Researcher: A lone phenylalanine sits among the glutamates of this site on the glycine cleavage system H protein from Saccharomycetales.

The target sequence is: MFRTIARQTARTSPWRTAVRFNTTNFRVNTDSHVCKYLNEGPKFVKFTNEHEWIAVHEDNTVFLGVTDYAANALGDTTFVELPEVGATYEEGESIGSVESVKSASEIYSPVSGEVIAVNDTLESKPQLINVDPMGSGWIAHIKLDKSIEAVEGQEGLMNEEAYMLSLNDS

The starting minibinder is: QRSLAEYSRLIENRLRFLGRYYRGLPRVQERLARLRRDYFRFRNRYTPEEQERFFLRMLRKLERIVARAEAQ

The two are predicted to dock like this:
Amino acid sequence: MFRTIARQTARTSPWRTAVRFNTTNFRVNTDSHVCKYLNEGPKFVKFTNEHEWIAVHEDNTVFLGVTDYAANALGDTTFVELPEVGATYEEGESIGSVESVKSASEIYSPVSGEVIAVNDTLESKPQLINVDPMGSGWIAHIKLDKSIEAVEGQEGLMNEEAYMLSLNDS
Amino acid sequence: QRSLAEYSRLIENRLRFLGRYYRGLPRVQERLARLRRDYFRFRNRYTPEEQERFFLRMLRKLERIVARAEAQ
């Protein structure tokens, strides 16, 4: 810094290219139930402006959770309000919440459908939201009431690249 | 036991009461406003069986709002 008269041309040195960016990860954990559910991982993953993700499977079901960005912004999770198994939720309806000592955030369903399972482990291990938000921190498993094609083209859903760009605009 | 009309009236009465009771608590007001929007937006989107479940979860969310407000 003090020798920035040379302007910062040294910033392109080889050691800077070795710096790892490990603070955010928007990829589904391949070792998790989300990926092993049908033995072939999800067909695609989508993101919302409210920092939810869905992993869409060929059997017209999705897994829902919060992104690594949301988990980092929340802080250490102490409680997860899970949705009701068997209940139908509408697109945009609050389906649950995640809480820390610092704050609380609502989880909105990106899709309409019936909750067929919830991640009960989050009742005893809420920190999975922070440790593995796109894997063992999954929140709900939902049976879609629309086709996979309708969900893939749904407005308001972003692929990983678009989602990452949306974070840079803030 | 309770009819759908009775649930609807109970939820709306509690929304009004809690809104006045906690009017000095901005976080509670934000949560109530959000719950109120969900209630009016979705209450007619369900079959009668689904609507009862929806009303019951609205009441549970109201209980959580109170619990959080009283824990402060």

Modeller: That phenylalanine is target F79. The binder meets the target's strands and loops with its second and third helices and the loop between them. All structures and binding outcomes here are computed, and none has been measured.

Researcher: What happens to binding when the binder carries Y46->R?

Modeller: Predicted binding improves greatly, and this variant becomes the running best. In the binder's loop, tyrosine rests against target T88 and E90, hydrogen bonding to their backbones and to E93. Arginine keeps the T88 backbone bond and makes a salt bridge with E93, so a positive charge plausibly suits this acidic patch better.

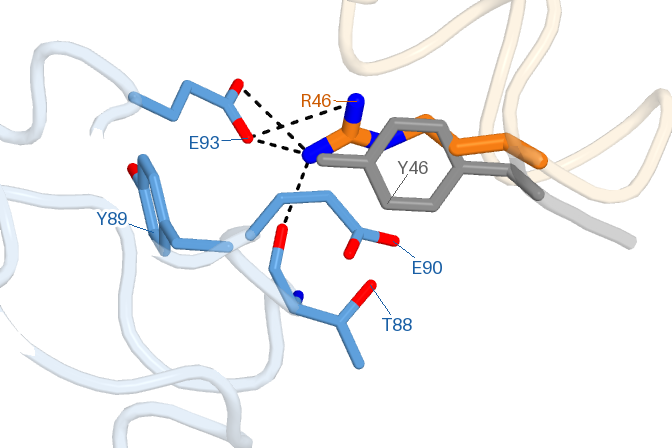
Y46->R beside target T88, E90 and E93, with the old side chain gray, the new one orange and target residues blue. Here and below, any dashes link polar atoms that lie close in one sampled model; the discussion ignores those that don't recur across predictions.

Researcher: Explain what F40->L does to binding.

Modeller: It leaves predicted binding about the same, so F40 stays. Neither side chain at this second-helix position makes steady contact with the target, which probably explains the indifference.

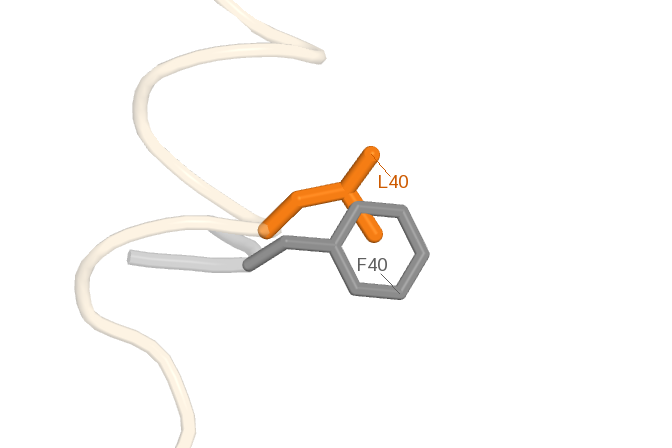
F40->L, with no target residue close enough to draw.

Researcher: Tell me if R64->V with R68->K compromises binding.

Modeller: Yes, predicted binding is severely compromised, and both arginines stay. From the third helix, each forms a salt bridge with target E99. R64 also lies against target F79, while R68 bonds to the backbone of target S100, V101 and S103. The variant cannot be placed reliably, and this pair alone doesn't show which mutation is responsible.

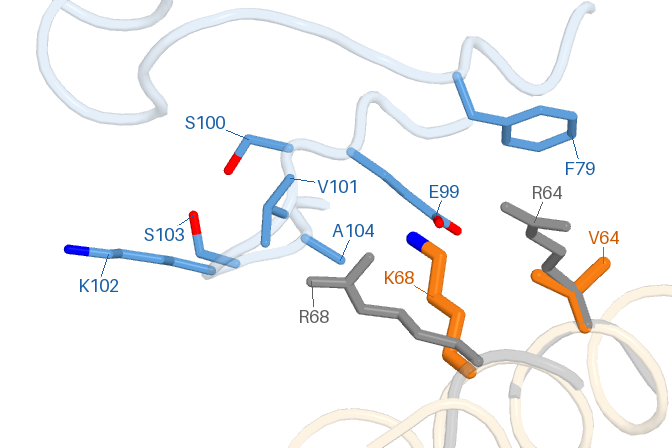
R64->V and R68->K laid onto the earlier pose, near target F79 and E99 through A104.

Researcher: Give me a call on R53->Y with R64->W: keep, cut, or indifferent?

Modeller: Cut; modelled binding is far worse, with no dependable bound arrangement. The third helix gives up the arginines that pair with target E84 and E99. Bulky, neutral rings cannot replace those salt bridges, though either mutation could be the cause.

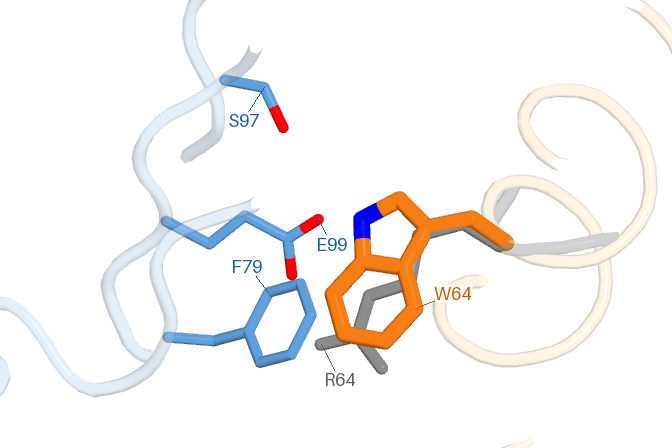
R64->W laid onto the earlier pose, near target F79, S97 and E99.

Researcher: What happens when the binder carries R27->W?

Modeller: Predicted binding improves, making this the running best. On the second helix, arginine bonds to the backbone of target K102, whereas tryptophan has no lasting target contact. Meanwhile, binder R45 takes over from R46 at target T88 and E93, and binder R57 gains a bond to the T88 backbone. The contacts at position 27 don't explain the gain.

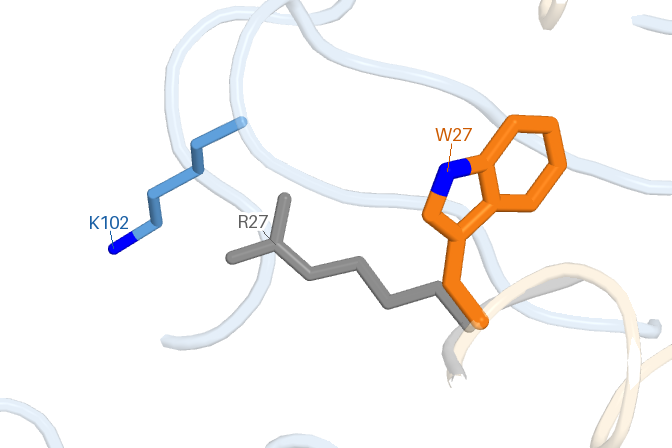
R27->W near target K102.

Researcher: Explain what F42->L with E50->A does.

Modeller: The pair badly impairs predicted binding and is dropped. Binder F42, on the second helix, lies across target E90, G92 and E93, while binder E50, on the third, hydrogen bonds to target T88. The variant has no trustworthy pose, so the cause could be the missing ring, the missing bond or both.

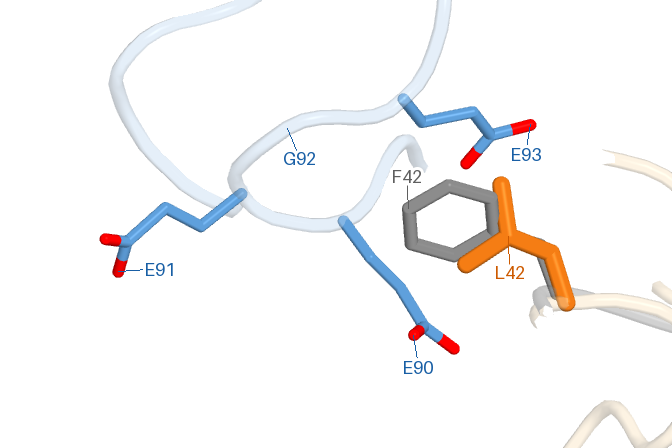
F42->L laid onto the earlier pose, beside target E90 through E93.

Researcher: Tell me if R64->V alone compromises binding.

Modeller: Yes, predicted binding falls sharply, so R64 stays. This single mutation is enough to leave the binder without a reliable placement. Valine is uncharged and short, so it cannot form the salt bridge with target E99 and probably struggles to reach F79.

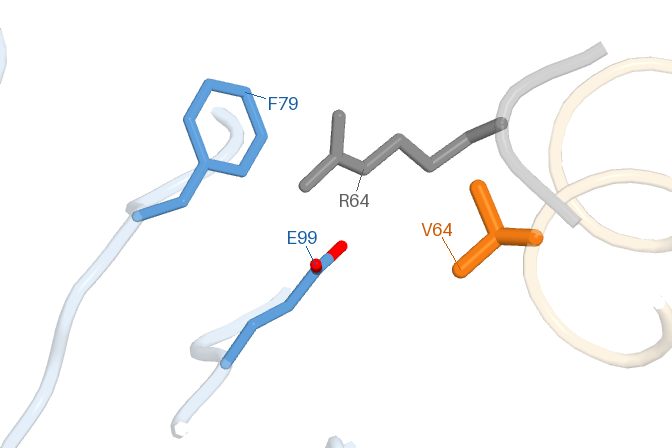
R64->V near target F79 and E99.

Researcher: Your call on R68->F: keep, cut, or indifferent?

Modeller: Cut; computed binding worsens. Phenylalanine rests against target E99 and S103 but loses arginine's salt bridge with E99 and its bonds to the S100 and S103 backbones. This target loop appears to want hydrogen bond donors as well as packing.

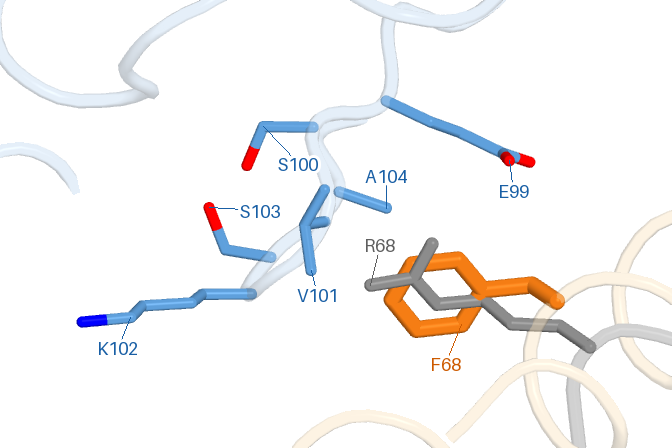
R68->F beside target E99 through A104.

Researcher: What happens with F54->N and R64->H together?

Modeller: Predicted binding deteriorates steeply, and neither is kept. Binder F54, on the third helix, ordinarily leans on target E93. At 64, histidine is shorter than arginine and mostly neutral, so it is probably a poor partner for target E99. No convincing complex emerges, and the two effects aren't separated here.

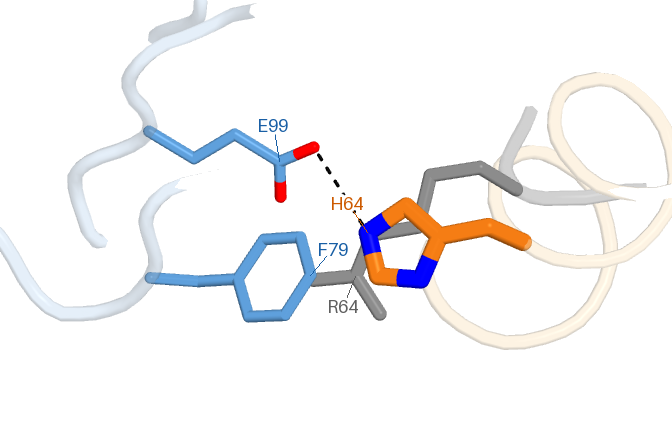
R64->H near target F79 and E99.

Researcher: Explain what R60->M does.

Modeller: It greatly impairs modelled binding, so R60 stays. This third-helix arginine forms a salt bridge with target E84, while methionine finds no steady partner. Binder R53 and R57 also lose contacts along target G86 to T88, suggesting that the charge pair helps seat the neighbouring helical turns.

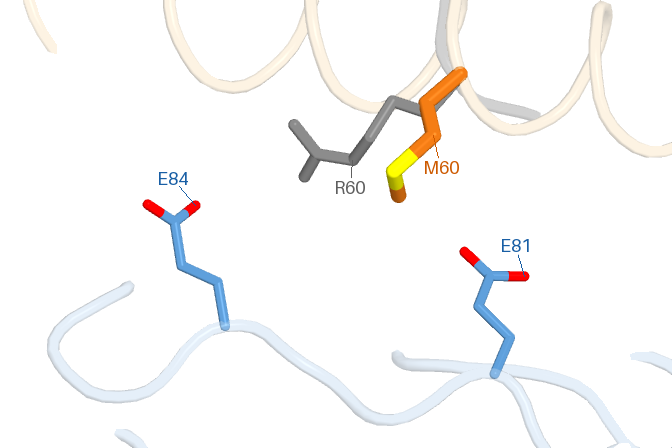
R60->M near target E81 and E84.

Researcher: Tell me if R53->Y alone compromises binding.

Modeller: Yes, predicted binding suffers heavily, and the mutation is dropped. Arginine pairs with target E84, bonds to the G86 backbone and touches A87. Tyrosine holds none of these contacts, and the binder shifts. A long, flexible cation seems to fit this stretch better than a rigid ring.

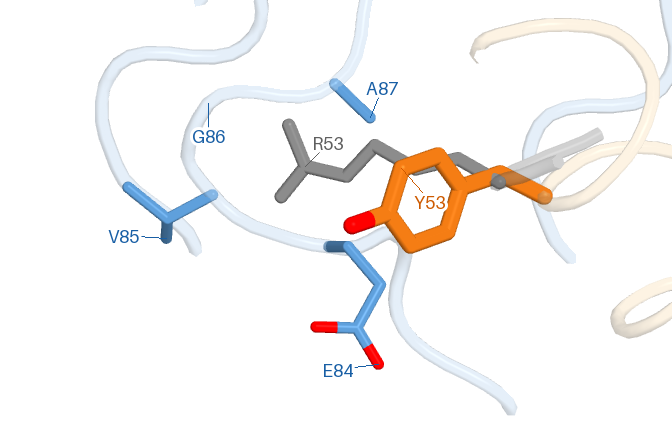
R53->Y beside target E84, G86 and A87.

Researcher: Give me a call on F54->N alone.

Modeller: Cut; predicted binding worsens. Asparagine replaces the ring's packing against target E93 with a hydrogen bond to it. The binder moves, and despite new contacts elsewhere, its R45 loses target T88 and E93. The ring's bulk may help position the binder.

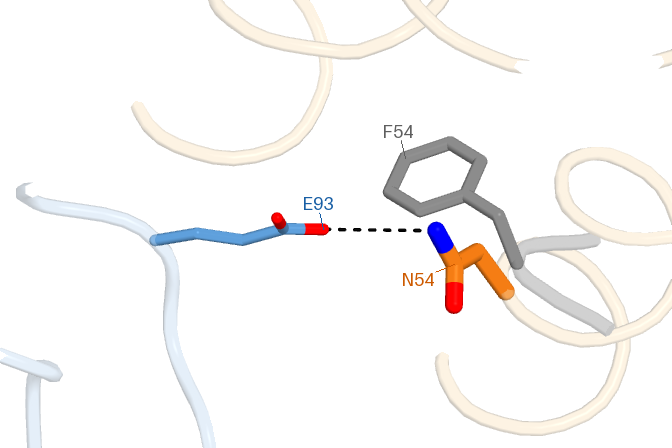
F54->N beside target E93.

Researcher: What happens when the binder carries D38->E and R57->K?

Modeller: Predicted binding improves, and the pair joins the running best. On the second helix, aspartate only grazes the target, while the longer glutamate packs against target E93 and S94 and hydrogen bonds to S94, despite E93's like charge. On the third, lysine keeps the E93 salt bridge and trades contacts with target T88 and Y89 for bonds to S94. The pose shifts too, pairing binder R34 with target E50. This variant alone can't credit either mutation.

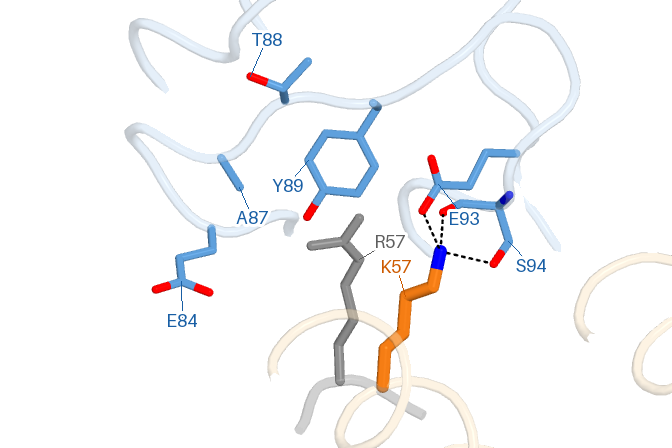
R57->K among target T88, Y89, E93 and S94.

Researcher: Explain what the reversal K57->R does.

Modeller: It strongly impairs predicted binding, so K57 stays. Arginine pairs with target E84 and E93 but lacks lysine's bonds to S94, and binder E38 loses some of its hold on E93 and S94. Alongside E38, then, lysine matters, perhaps because its compact tip fits better by S94.

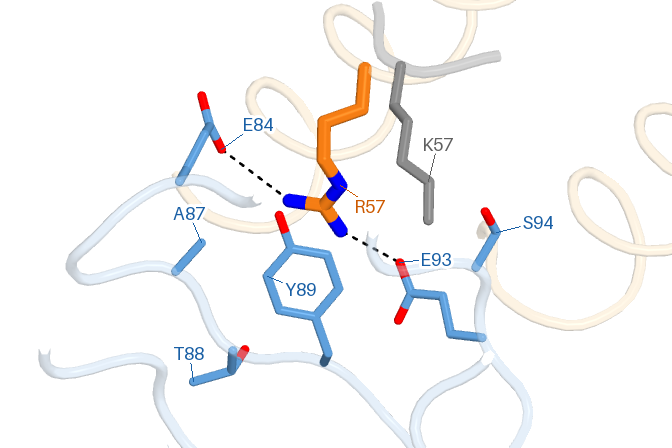
K57->R among target E84, Y89, E93 and S94.

Researcher: Tell me if R34->H with R68->N compromises binding.

Modeller: Yes, computed binding is much weaker, and both are dropped. On the second helix, histidine keeps a hydrogen bond to target Y108 but loses the salt bridge with target E50. Asparagine at 68 hydrogen bonds to target E99, without the salt bridge or backbone bonds. Lost charge is a likely cause, though each mutation's share is unknown.

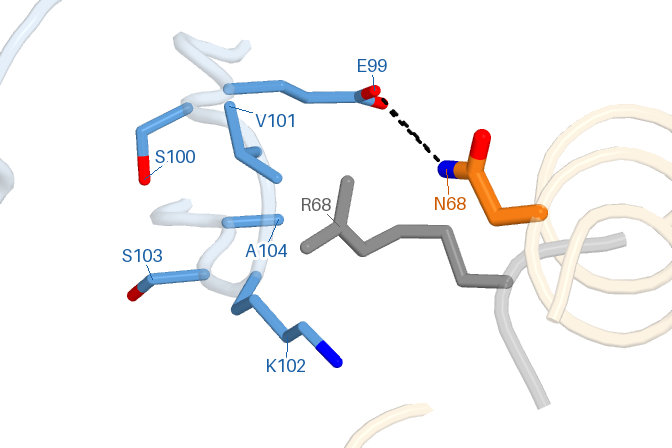
R68->N beside target E99 through A104.

Researcher: Keep, cut, or indifferent on K61->L?

Modeller: Cut; predicted binding is far worse. This third-helix lysine bridges target E81 and E106, whereas leucine only brushes S94 and E106. Binder R64 picks up target E81, apparently too little to make up for a hydrophobic side chain between two acids.

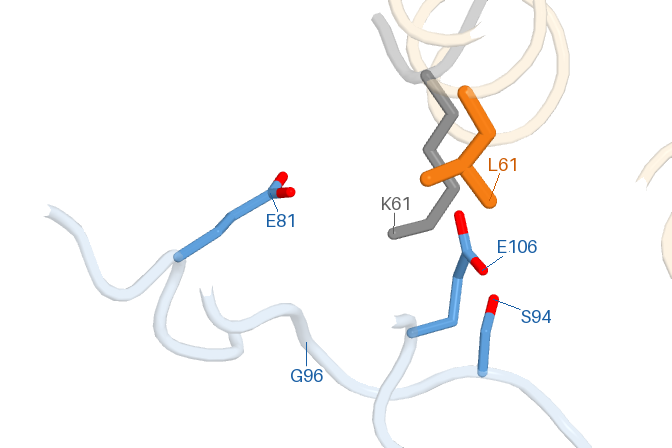
K61->L near target E81, S94 and E106.

Researcher: What happens to binding when the binder carries K57->Q?

Modeller: Predicted binding deteriorates severely, so the running best keeps K57. Lysine forms a salt bridge with target E93 and hydrogen bonds to both the backbone and side chain of S94, while the glutamine variant has no credible position on the target. Glutamine can donate hydrogen bonds but carries no charge. Since arginine also fares poorly alongside binder E38, this position seems to need both lysine's charge and its shape.

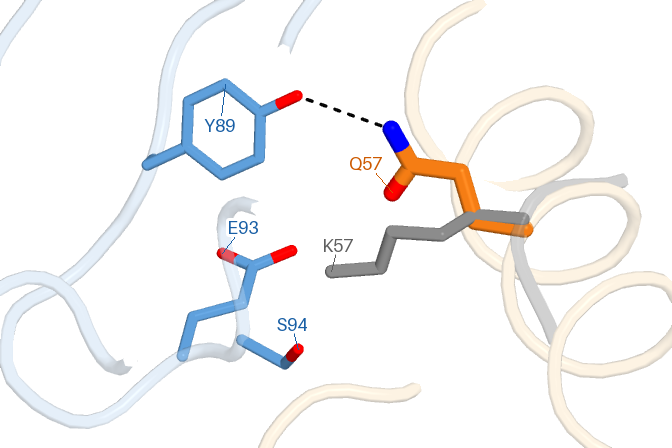
K57->Q near target Y89, E93 and S94.

Researcher: Explain what W27->R with E38->Q does.

Modeller: The pair enhances predicted binding, and both mutations are kept. Arginine regains its bond to the target K102 backbone. Glutamine bonds to the backbone of target G92 and S94 and nestles against E93, S94 and Y108, without bringing a negative charge near E93 as glutamate does. Relief of that repulsion is a plausible cause, especially as tryptophan beats arginine at 27 in the earlier comparison, but neither mutation is isolated here.

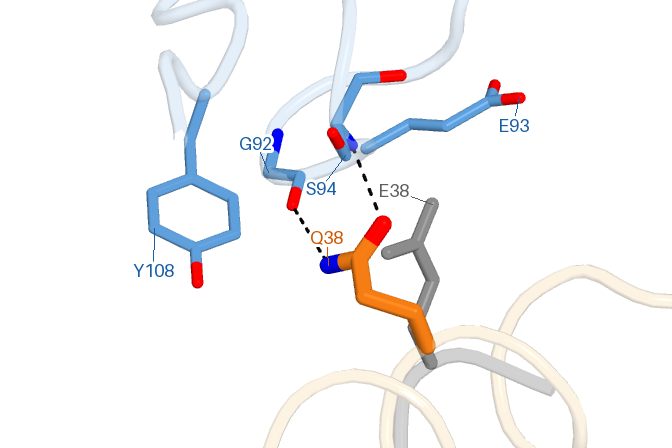
E38->Q among target G92, E93, S94 and Y108.

Researcher: Which variant ranks highest overall?

Modeller: That last one, with a confidently modelled interface and far better predicted binding than the starting design. It differs from the start by D38->Q, Y46->R and R57->K, since position 27 is arginine again.

Its sequence is: QRSLAEYSRLIENRLRFLGRYYRGLPRVQERLARLRRQYFRFRNRRTPEEQERFFLKMLRKLERIVARAEAQ

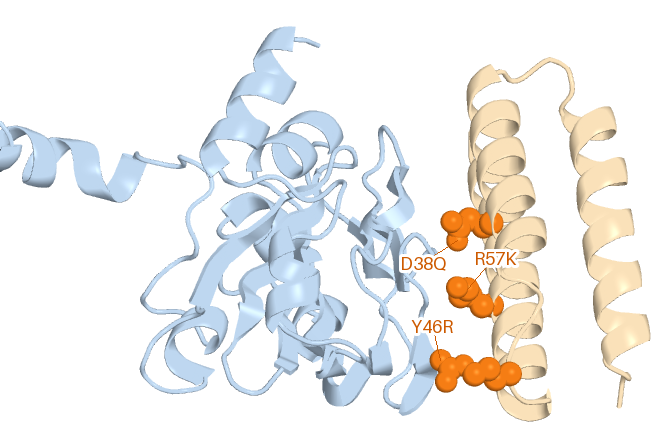
The whole final complex, with the target pale blue, the binder pale orange and the side chains that differ from the start as orange spheres.

Researcher: So what does this target want from a binder?

Modeller: The predictions favor long, positively charged side chains along one face of the third helix, matched to the target's glutamates. Binder R53 meets target E84, K57 meets target E93, and K61 spans target E81 and E106. Binder R64 and R68 share target E99, the first also lying against F79 and the second bonding to the backbone of S100 and S103.

On the second helix, they favor a neutral amide at 38 that can reach the backbone around target E93, though that evidence comes from a paired mutation. The same caution applies to the aromatic ring at binder 42, over target E90, G92 and E93, and to the arginine at binder 34, beside target E50 and Y108. From the loop, binder R45 holds target T88 and E93. Binder R46, F54 and R60 each beat the alternative tried, although none makes a steady target contact in the final model.

The predictions argue against neutral replacements for the third helix's cations, whether aliphatic, aromatic or polar, and tentatively against an acid close to target E93. They also caution against treating arginine and lysine as interchangeable: with glutamate at binder 38, they strongly favor lysine at 57.